The surface to be covered on this DUF3703 domain-containing protein from Alphaproteobacteria is mostly helical. It presents a spread of aromatic and aliphatic side chains, interspersed with small alanines and glycines and bordered by loops that carry several polar and charged groups.

The target sequence is: MAVIEPLLRDQYRLFCESRRIGDEAAAWQALEWEHILSQPYMGAHLASHWHMFRYAIELGDAREAAGQAMRFLLVPLGSLTGRLPAGNNGRARVSAFEPMPMPNALEALIEAARSRESGAARTD

The starting design, a minibinder of 88 residues, is: MSMSKEEKKFFKEKVKEILEILKEYKSFDEAIKEARKTVKGADDWLSEISVDEIDSKESKKKLVEDMLKVVKNEEYKEILEEILEELN

Predicted starting complex, target first:
Amino acid sequence: MAVIEPLLRDQYRLFCESRRIGDEAAAWQALEWEHILSQPYMGAHLASHWHMFRYAIELGDAREAAGQAMRFLLVPLGSLTGRLPAGNNGRARVSAFEPMPMPNALEALIEAARSRESGAARTD
Amino acid sequence: MSMSKEEKKFFKEKVKEILEILKEYKSFDEAIKEARKTVKGADDWLSEISVDEIDSKESKKKLVEDMLKVVKNEEYKEILEEILEELN
Repeated sequence: MAVIEPLLRDQYRLFCESRRIGDEAAAWQALEWEHILSQPYMGAHLASHWHMFRYAIELGDAREAAGQAMRFLLVPLGSLTGRLPAGNNGRARVSAFEPMPMPNALEALIEAARSRESGAARTD
Repeated sequence: MSMSKEEKKFFKEKVKEILEILKEYKSFDEAIKEARKTVKGADDWLSEISVDEIDSKESKKKLVEDMLKVVKNEEYKEILEEILEELN
């Protein structure tokens, strides 16, 4: 969590900013990246689907909102089944258990964060 | 793996809020009905699950089958059917 937590915060901030200026595509991308990062962490995973649900309600998207409600209910099941598919973006139209290619830009952010932690641990 | 006390509290609180919000949308009548049944089952399910011991295919399969009996949303049914297929 410690390595990923700043990335989670960054995506949520980007979501809030994108929502504020009305950039729906950027807002959904930030939420999707939040979901990908959050999957190993039950609390963050729950919060991710809650954020998507609230945004879908704000947009009046009934199909997405219903899907997010169901996804939220499935989070404990995913943890208990070990079904945490890498790269799954969390959207209602995607199967909850479908692995997806990790976005290259997101993978680079994760690797940079891991390298920063290793470097900090080894600096004098 | 079990849920922490904080995670259980957050889960239960947000499920309640989801149900209240969905009551305002008539297009969600079936989803509200399904969500209420799923919430009750989730509470029972969570209170009975201990970490690492409730991992049998049969138990997971039964949960998904029970959810399929109450879910009416076609898209959600497709998601549950995919999960069931993966559990064999």

All structures and outcomes here are computed rather than measured, so each effect on binding is a prediction. The starting design, which cannot be placed on the target with confidence, serves as the first lead. Each design is made from the current lead and judged against it, and replacements always refer to the binder.

## Design 1: K14E, Y25K, D55F

Together, K14E, Y25K and D55F are predicted to weaken binding to the target. They reverse a charge in helix 1, exchange a loop aromatic for lysine and put a hydrophobic ring in place of an acid in helix 3. Neither sequence has a reliable binding mode, so contacts cannot explain the decline. The starting design remains the lead.

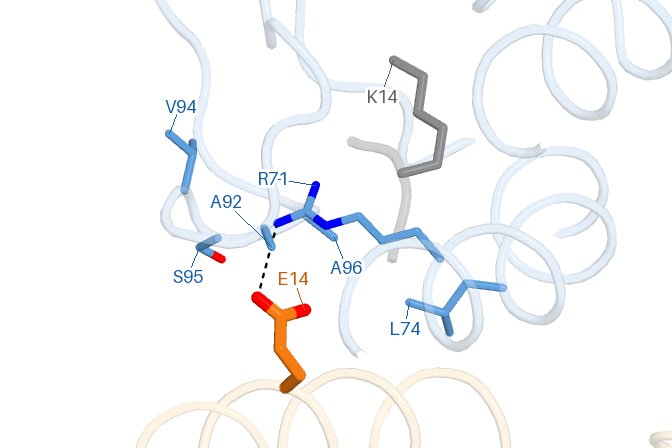
Binder replacement K14E is shown with the old side chain in gray, the new one in orange and target residues R71, L74, S95 and A96 among those in blue. These views use one predicted model apiece and draw its polar contacts as dashes; the text follows the consensus of the predictions, so the two can differ.

## Design 2: F10L, I18V, I49V

The F10L, I18V and I49V replacements compromise predicted affinity. Each shrinks a hydrophobic side chain, the first two in helix 1 and the third in a loop. Smaller side chains may leave packing incomplete, but with neither binder confidently placed, this is conjecture. None is kept.

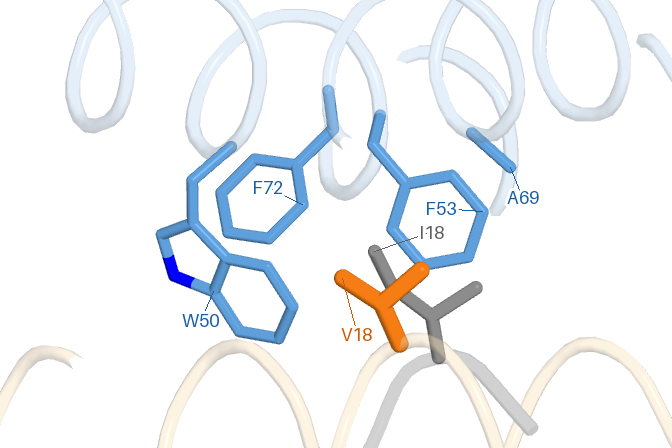
Binder replacement I18V is shown with target residues W50, F53, A69 and F72.

## Design 3: M1N, I18M

As far as modeled binding goes, the pairing of M1N and I18M is beneficial. The binder now adopts a defined position, with M18 of its helix 1 resting against target W50, F53, A69 and F72. Binder N1 only grazes target M42 and L80.

Isoleucine branches close to the backbone, whereas methionine is longer and more flexible, and its sulfur interacts well with aromatic rings. A better fit to this aromatic patch is the likelier explanation, although the two replacements are not tested separately. Both are carried forward in the new lead.

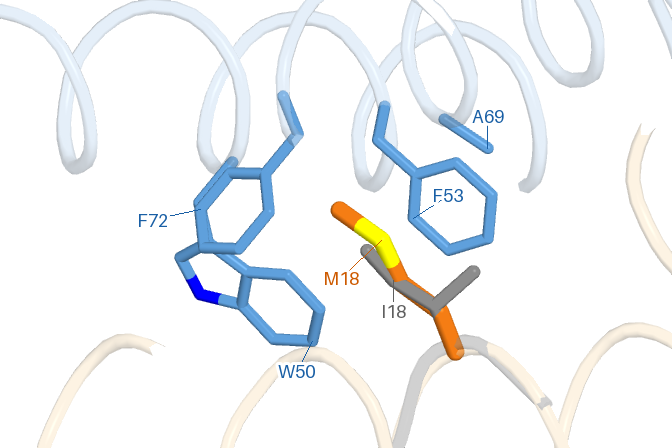
Binder replacement I18M is shown with target residues W50, F53, A69 and F72.

## Design 4: K5E, K14A, M18I

Computed against the current lead, the combination of K5E, K14A and M18I is strongly negative for binding. In the lead, binder K5 has no lasting contact with the target, but K14 lies against target W50 and F72, rings that binder M18 also touches. Truncating the lysine while restoring isoleucine plausibly strips cover from this patch at two neighboring turns of the helix. The binder loses its defined position, and the design is set aside.

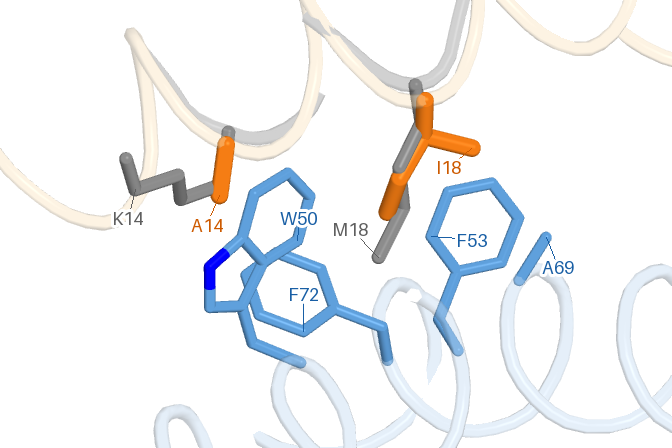
Binder replacements M18I and K14A are shown with target residues W50, F53, A69 and F72.

## Design 5: I32M, K60Q

The design carrying I32M and K60Q shows a loss of predicted affinity. Beforehand, binder I32 in helix 2 just brushes target A66, and binder K60 in helix 4 has no consistent partner on the target. Afterward, the placement of the whole binder is uncertain. Such sparse contacts do not explain the loss or assign it to either replacement. The lead is unchanged.

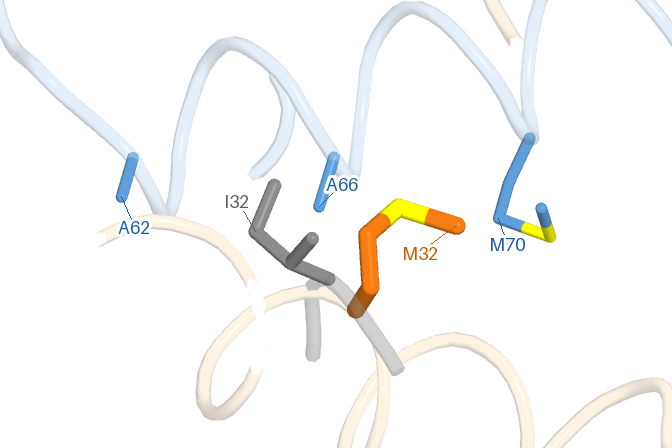
Binder replacement I32M is shown with target residues A62, A66 and M70.

## Design 6: K14L, M18I

K14L with M18I is predicted to weaken binding greatly. The lead's contacts from these positions to target W50, F53, A69 and F72 give way to an unresolved binding mode. Leucine offers more hydrophobic surface than the alanine of design 4, yet it does not rescue a binder with isoleucine at position 18. Reach and shape may therefore matter here as well as hydrophobicity. Neither replacement is retained.

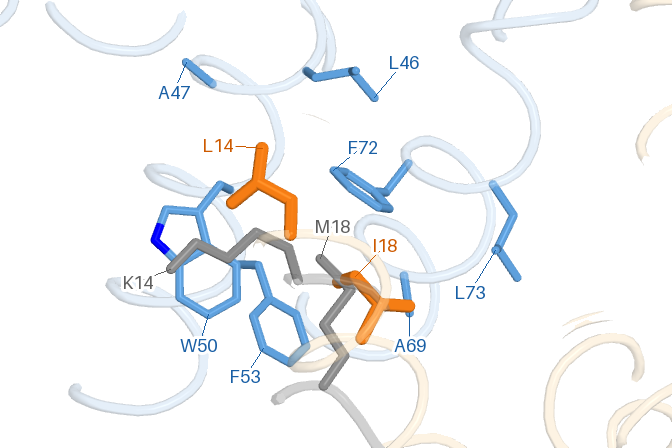
Binder replacements M18I and K14L are shown with target residues including W50, F53, A69 and F72.

## Design 7: F10I, A31L

The F10I and A31L replacements severely compromise predicted affinity. In the lead, binder F10 nestles against target L46, A47, W50 and F72, while binder A31 lightly touches target A66. The new design has no dependable placement. Isoleucine may fail to fill the space of the phenyl ring, or leucine may crowd a site suited to alanine, and both effects could operate. The lead stands.

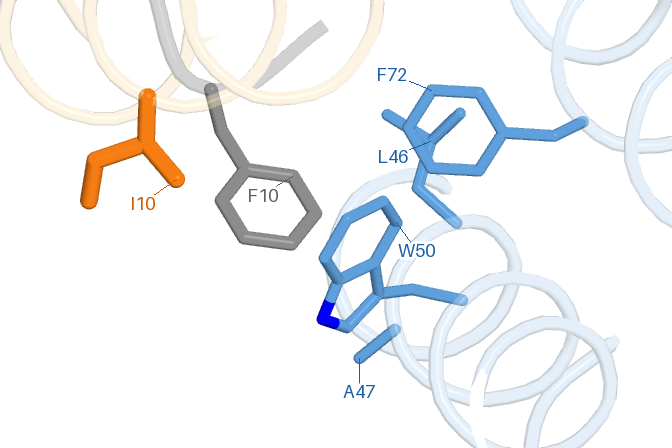
Binder replacement F10I is shown with target residues L46, A47, W50 and F72.

## Design 8: K14E, N73D

For modeled binding, K14E with N73D is highly detrimental. No clear binding mode survives, even though binder M18 is still present. Binder N73 lies in a loop without steady target contact, so suspicion falls mainly on K14. Lysine can lay its methylene groups along target W50 and F72, and its positive charge can interact favorably with ring faces. The shorter, negative glutamate is less suited to either role, although a contribution from N73D cannot be excluded. Both are discarded.

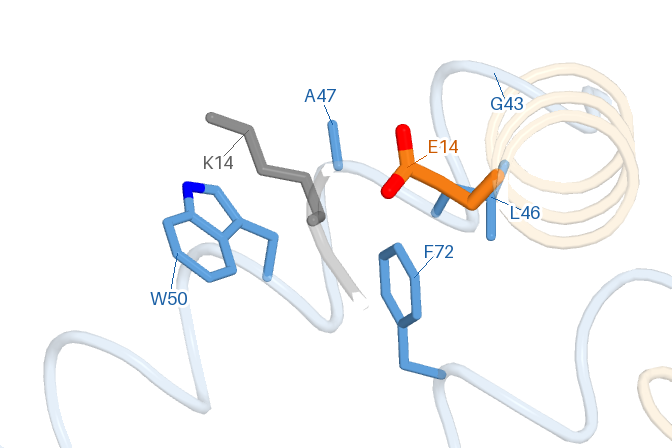
Binder replacement K14E is shown with target residues G43, L46, A47, W50 and F72.

## Design 9: F10H, E86A

Relative to the current lead, the computed effect of F10H and E86A on binding is negative. Binder E86, in helix 5, has no regular target contact at this stage, whereas F10 meets target L46, A47, W50 and F72. Histidine preserves a ring but is smaller and more polar, which may suit this nonpolar site poorly. The design cannot be positioned reliably enough to check that inference, and it is not kept.

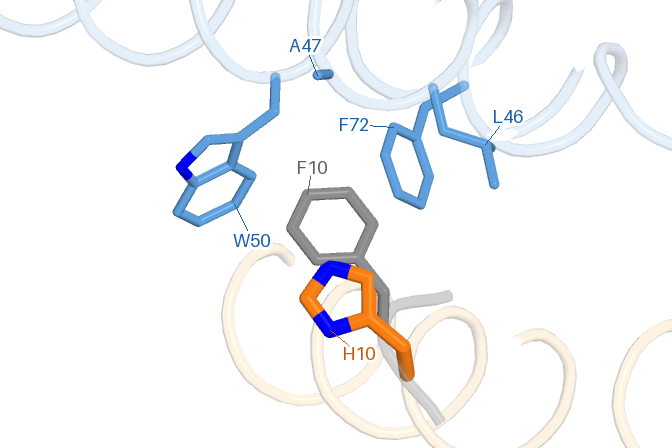
Binder replacement F10H is shown with target residues L46, A47, W50 and F72.

## Design 10: I21Y, I54V, I83D

Combining I21Y, I54V and I83D gives a loss in predicted affinity. In the lead, binder I21 sits against target F53 and I57, while binder I54 and I83 make no persistent target contacts. The new binder's position is uncertain. Tyrosine may be too bulky at position 21, but putting a charged aspartate in place of isoleucine could also disturb the binder's helix 5. The lead stays as it is.

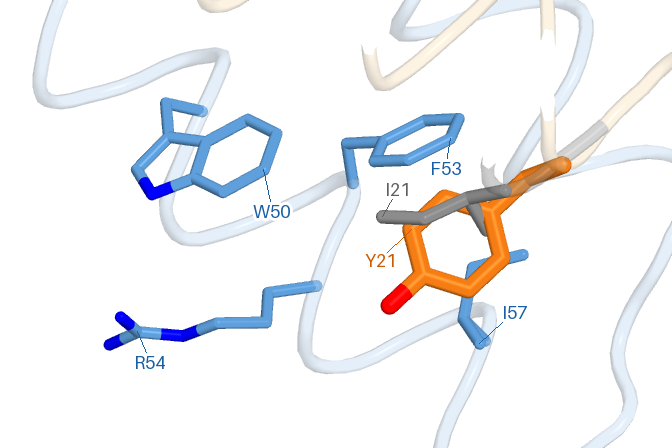
Binder replacement I21Y is shown with target residues W50, F53, R54 and I57.

## Design 11: I32M, D43E, V51I

Together, I32M, D43E and V51I are predicted to strengthen binding greatly. Where binder I32 only skimmed target A66, M32 packs against target A62, and the binder shifts on the surface. Binder Y25 now rests on target G60 and hydrogen bonds to its backbone, and binder A42 gains contact with target L73.

Binder positions 43 and 51 have no steady target contact before or after, so any influence they have is probably indirect, through helix stability or internal packing. Methionine's reach may help, but I32M also appears in design 5, which fares worse than their shared parent. The gain therefore belongs to the combination, and all three replacements enter the new lead.

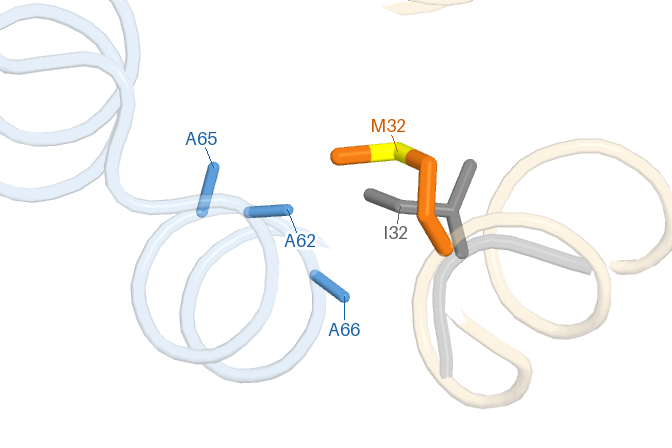
Binder replacement I32M is shown with target residues A62, A65 and A66.

## Design 12: I79R, E86Q

The I79R and E86Q replacements leave predicted affinity about the same. In the lead, binder I79 contacts target L74 and F97. Arginine keeps the latter contact and adds a hydrogen bond to the backbone of target G78. At binder position 86, glutamine gives up a salt bridge to target R83 and contact with target S79, resting instead on target L80. Binder Y25 also gains a hydrogen bond to the backbone of target A62. Gains and losses may offset one another, and the lead is retained.

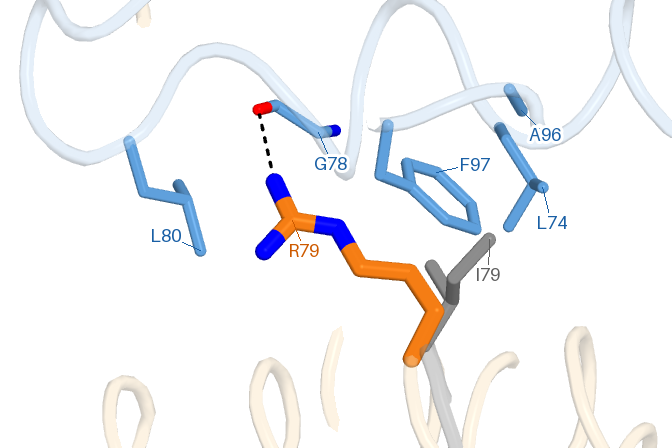
Binder replacement I79R is shown with target residues L74, G78, L80, A96 and F97.

## Design 13: Y25Q, T38F

As far as predicted binding goes, Y25Q with T38F is roughly neutral. Binder Q25 still touches target I57 but loses the tyrosine's contacts with target G60 and A62, including the backbone hydrogen bond. Binder position 38 lies against target M70 as either threonine or phenylalanine. Either the tyrosine's extra contacts are dispensable or the larger side chain at 38 compensates. Neither replacement is adopted.

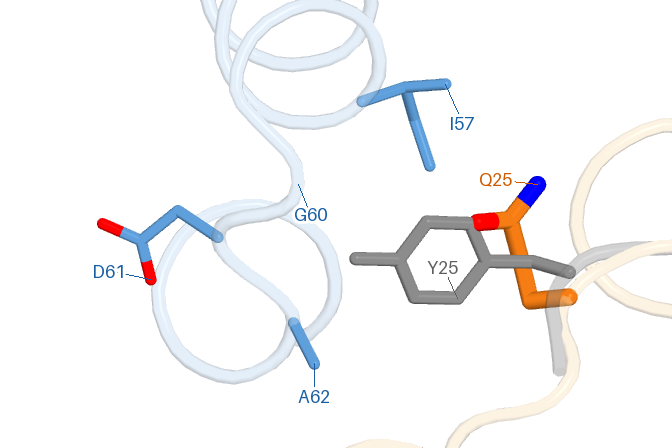
Binder replacement Y25Q is shown with target residues I57, G60, D61 and A62.

## Design 14: K14W, E75H

Computed against the current lead, K14W with E75H is strongly negative for binding. In the lead, binder K14 covers target W50 and F72, while binder E75 hydrogen bonds to target S95 and the backbone of target A96. The new design finds no convincing placement. A rigid indole may not fit where lysine does, and histidine may not reproduce the carboxylate's hydrogen bonds. The two effects cannot be separated, and the lead stands.

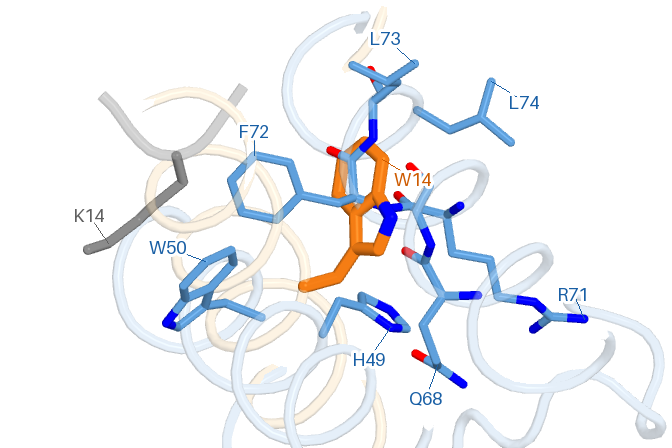
Binder replacement K14W is shown with target residues including H49, W50, F72 and L73.

## Design 15: M3R, E75K, E86F

The design carrying M3R, E75K and E86F shows a large loss of predicted affinity. Binder R3 loses the methionine's packing against target M42 and P76. Binder K75 merely grazes target A92 and R93, in place of the hydrogen bonds to target S95 and A96. Binder F86 still touches target R83 but cannot form a salt bridge.

The binder also shifts, so that its I54 meets target L80 while its K60 and I79 leave target L77 and L74, respectively. Like design 14, this suggests a role for a hydrogen bond acceptor at binder position 75 without isolating it. None of these replacements is kept.

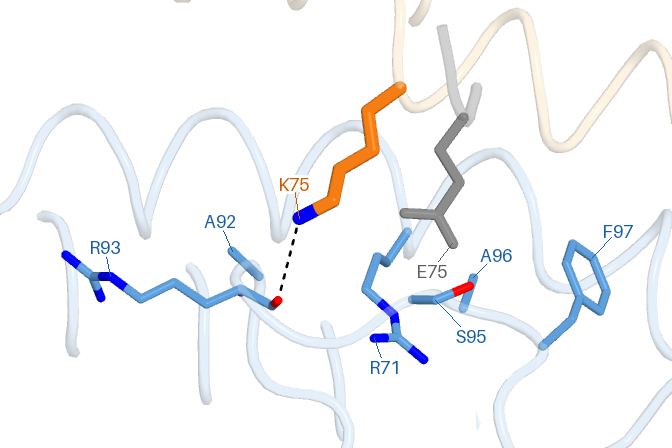
Binder replacement E75K is shown with target residues including A92, R93, S95 and A96.

## Design 16: Y76P, I83L

Y76P and I83L are predicted to leave binding essentially unchanged. Binder Y76 packs against target M70 and L74, whereas proline scarcely reaches M70. Binder L83 keeps contact with target L77 and exchanges target S79 for G78, while binder V64 loses its contact with target L77. Proline usually disrupts helices, and it may be tolerated here because it lies near the start of helix 5. The lead does not change.

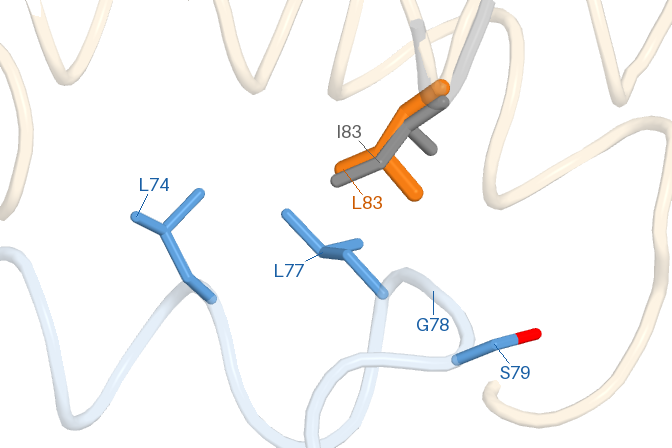
Binder replacement I83L is shown with target residues L74, L77, G78 and S79.

## Design 17: Y25F, M32I, K60M

The Y25F, M32I and K60M replacements sharply compromise predicted affinity. Binder F25 retains contact with target I57 and A62 but loses the hydrogen bond to target G60. Binder I32 leaves target A62 and only brushes target M70, and binder M60 lacks the lysine's contact with target L77.

The binder moves, and its helix 2 changes partners. Binder E34 forms a salt bridge with target R63, binder A35 slides from target A66 to M70, and binder T38 and A42 lose target M70 and L73, respectively. Since design 13 tolerates losing the same hydrogen bond, M32I or K60M seems the likelier cause. The design is set aside.

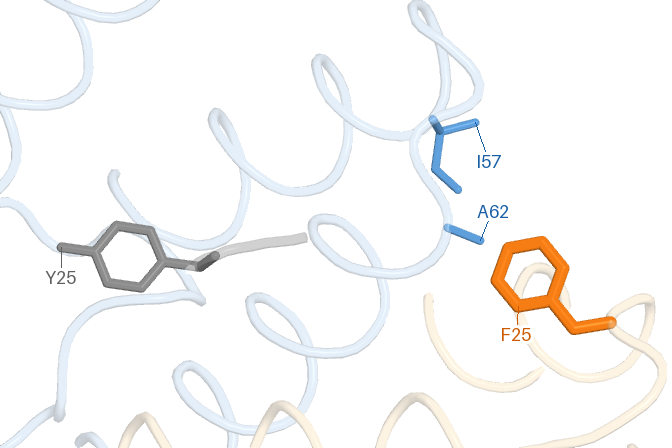
Binder replacement Y25F is shown with target residues I57 and A62.

## What the target favors

Design 11 is the best overall. It carries M1N, I18M, I32M, D43E and V51I, has a confidently modeled interface and is predicted to bind far better than the starting design.

Its sequence is: NSMSKEEKKFFKEKVKEMLEILKEYKSFDEAMKEARKTVKGAEDWLSEISIDEIDSKESKKKLVEDMLKVVKNEEYKEILEEILEELN

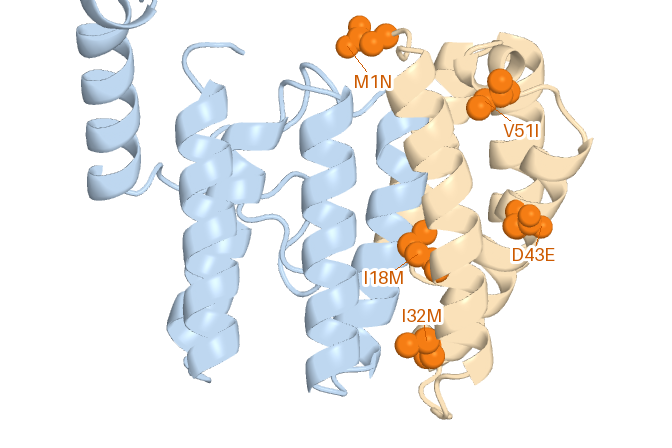
The whole final complex is shown with the target in pale blue, the binder in pale orange and the side chains that differ from the start as orange spheres.

The predictions favor a binder whose helix 1 closely covers target W50, F53 and F72. On the binder, this means phenylalanine at 10, a long lysine at 14, flexible methionine at 18 and an aliphatic isoleucine at 21. In helix 2 they favor methionine at 32 against target A62, in the company of binder E43 and V51. Helices 4 and 5 extend the nonpolar cover over target L73, L74 and L77, and glutamate at binder position 75 accepts hydrogen bonds from the target loop at S95 and A96.

Binder positions 25, 38, 76, 79, 83 and 86 appear more permissive, each tolerating a replacement in at least one pairing. The predictions argue against a smaller or more polar side chain at 10, a shorter, acidic or bulky one at 14, a return to isoleucine at 18 or 32, and loss of the carboxylate at 75. Because every design changes several residues at once, each of these preferences remains an inference from combinations.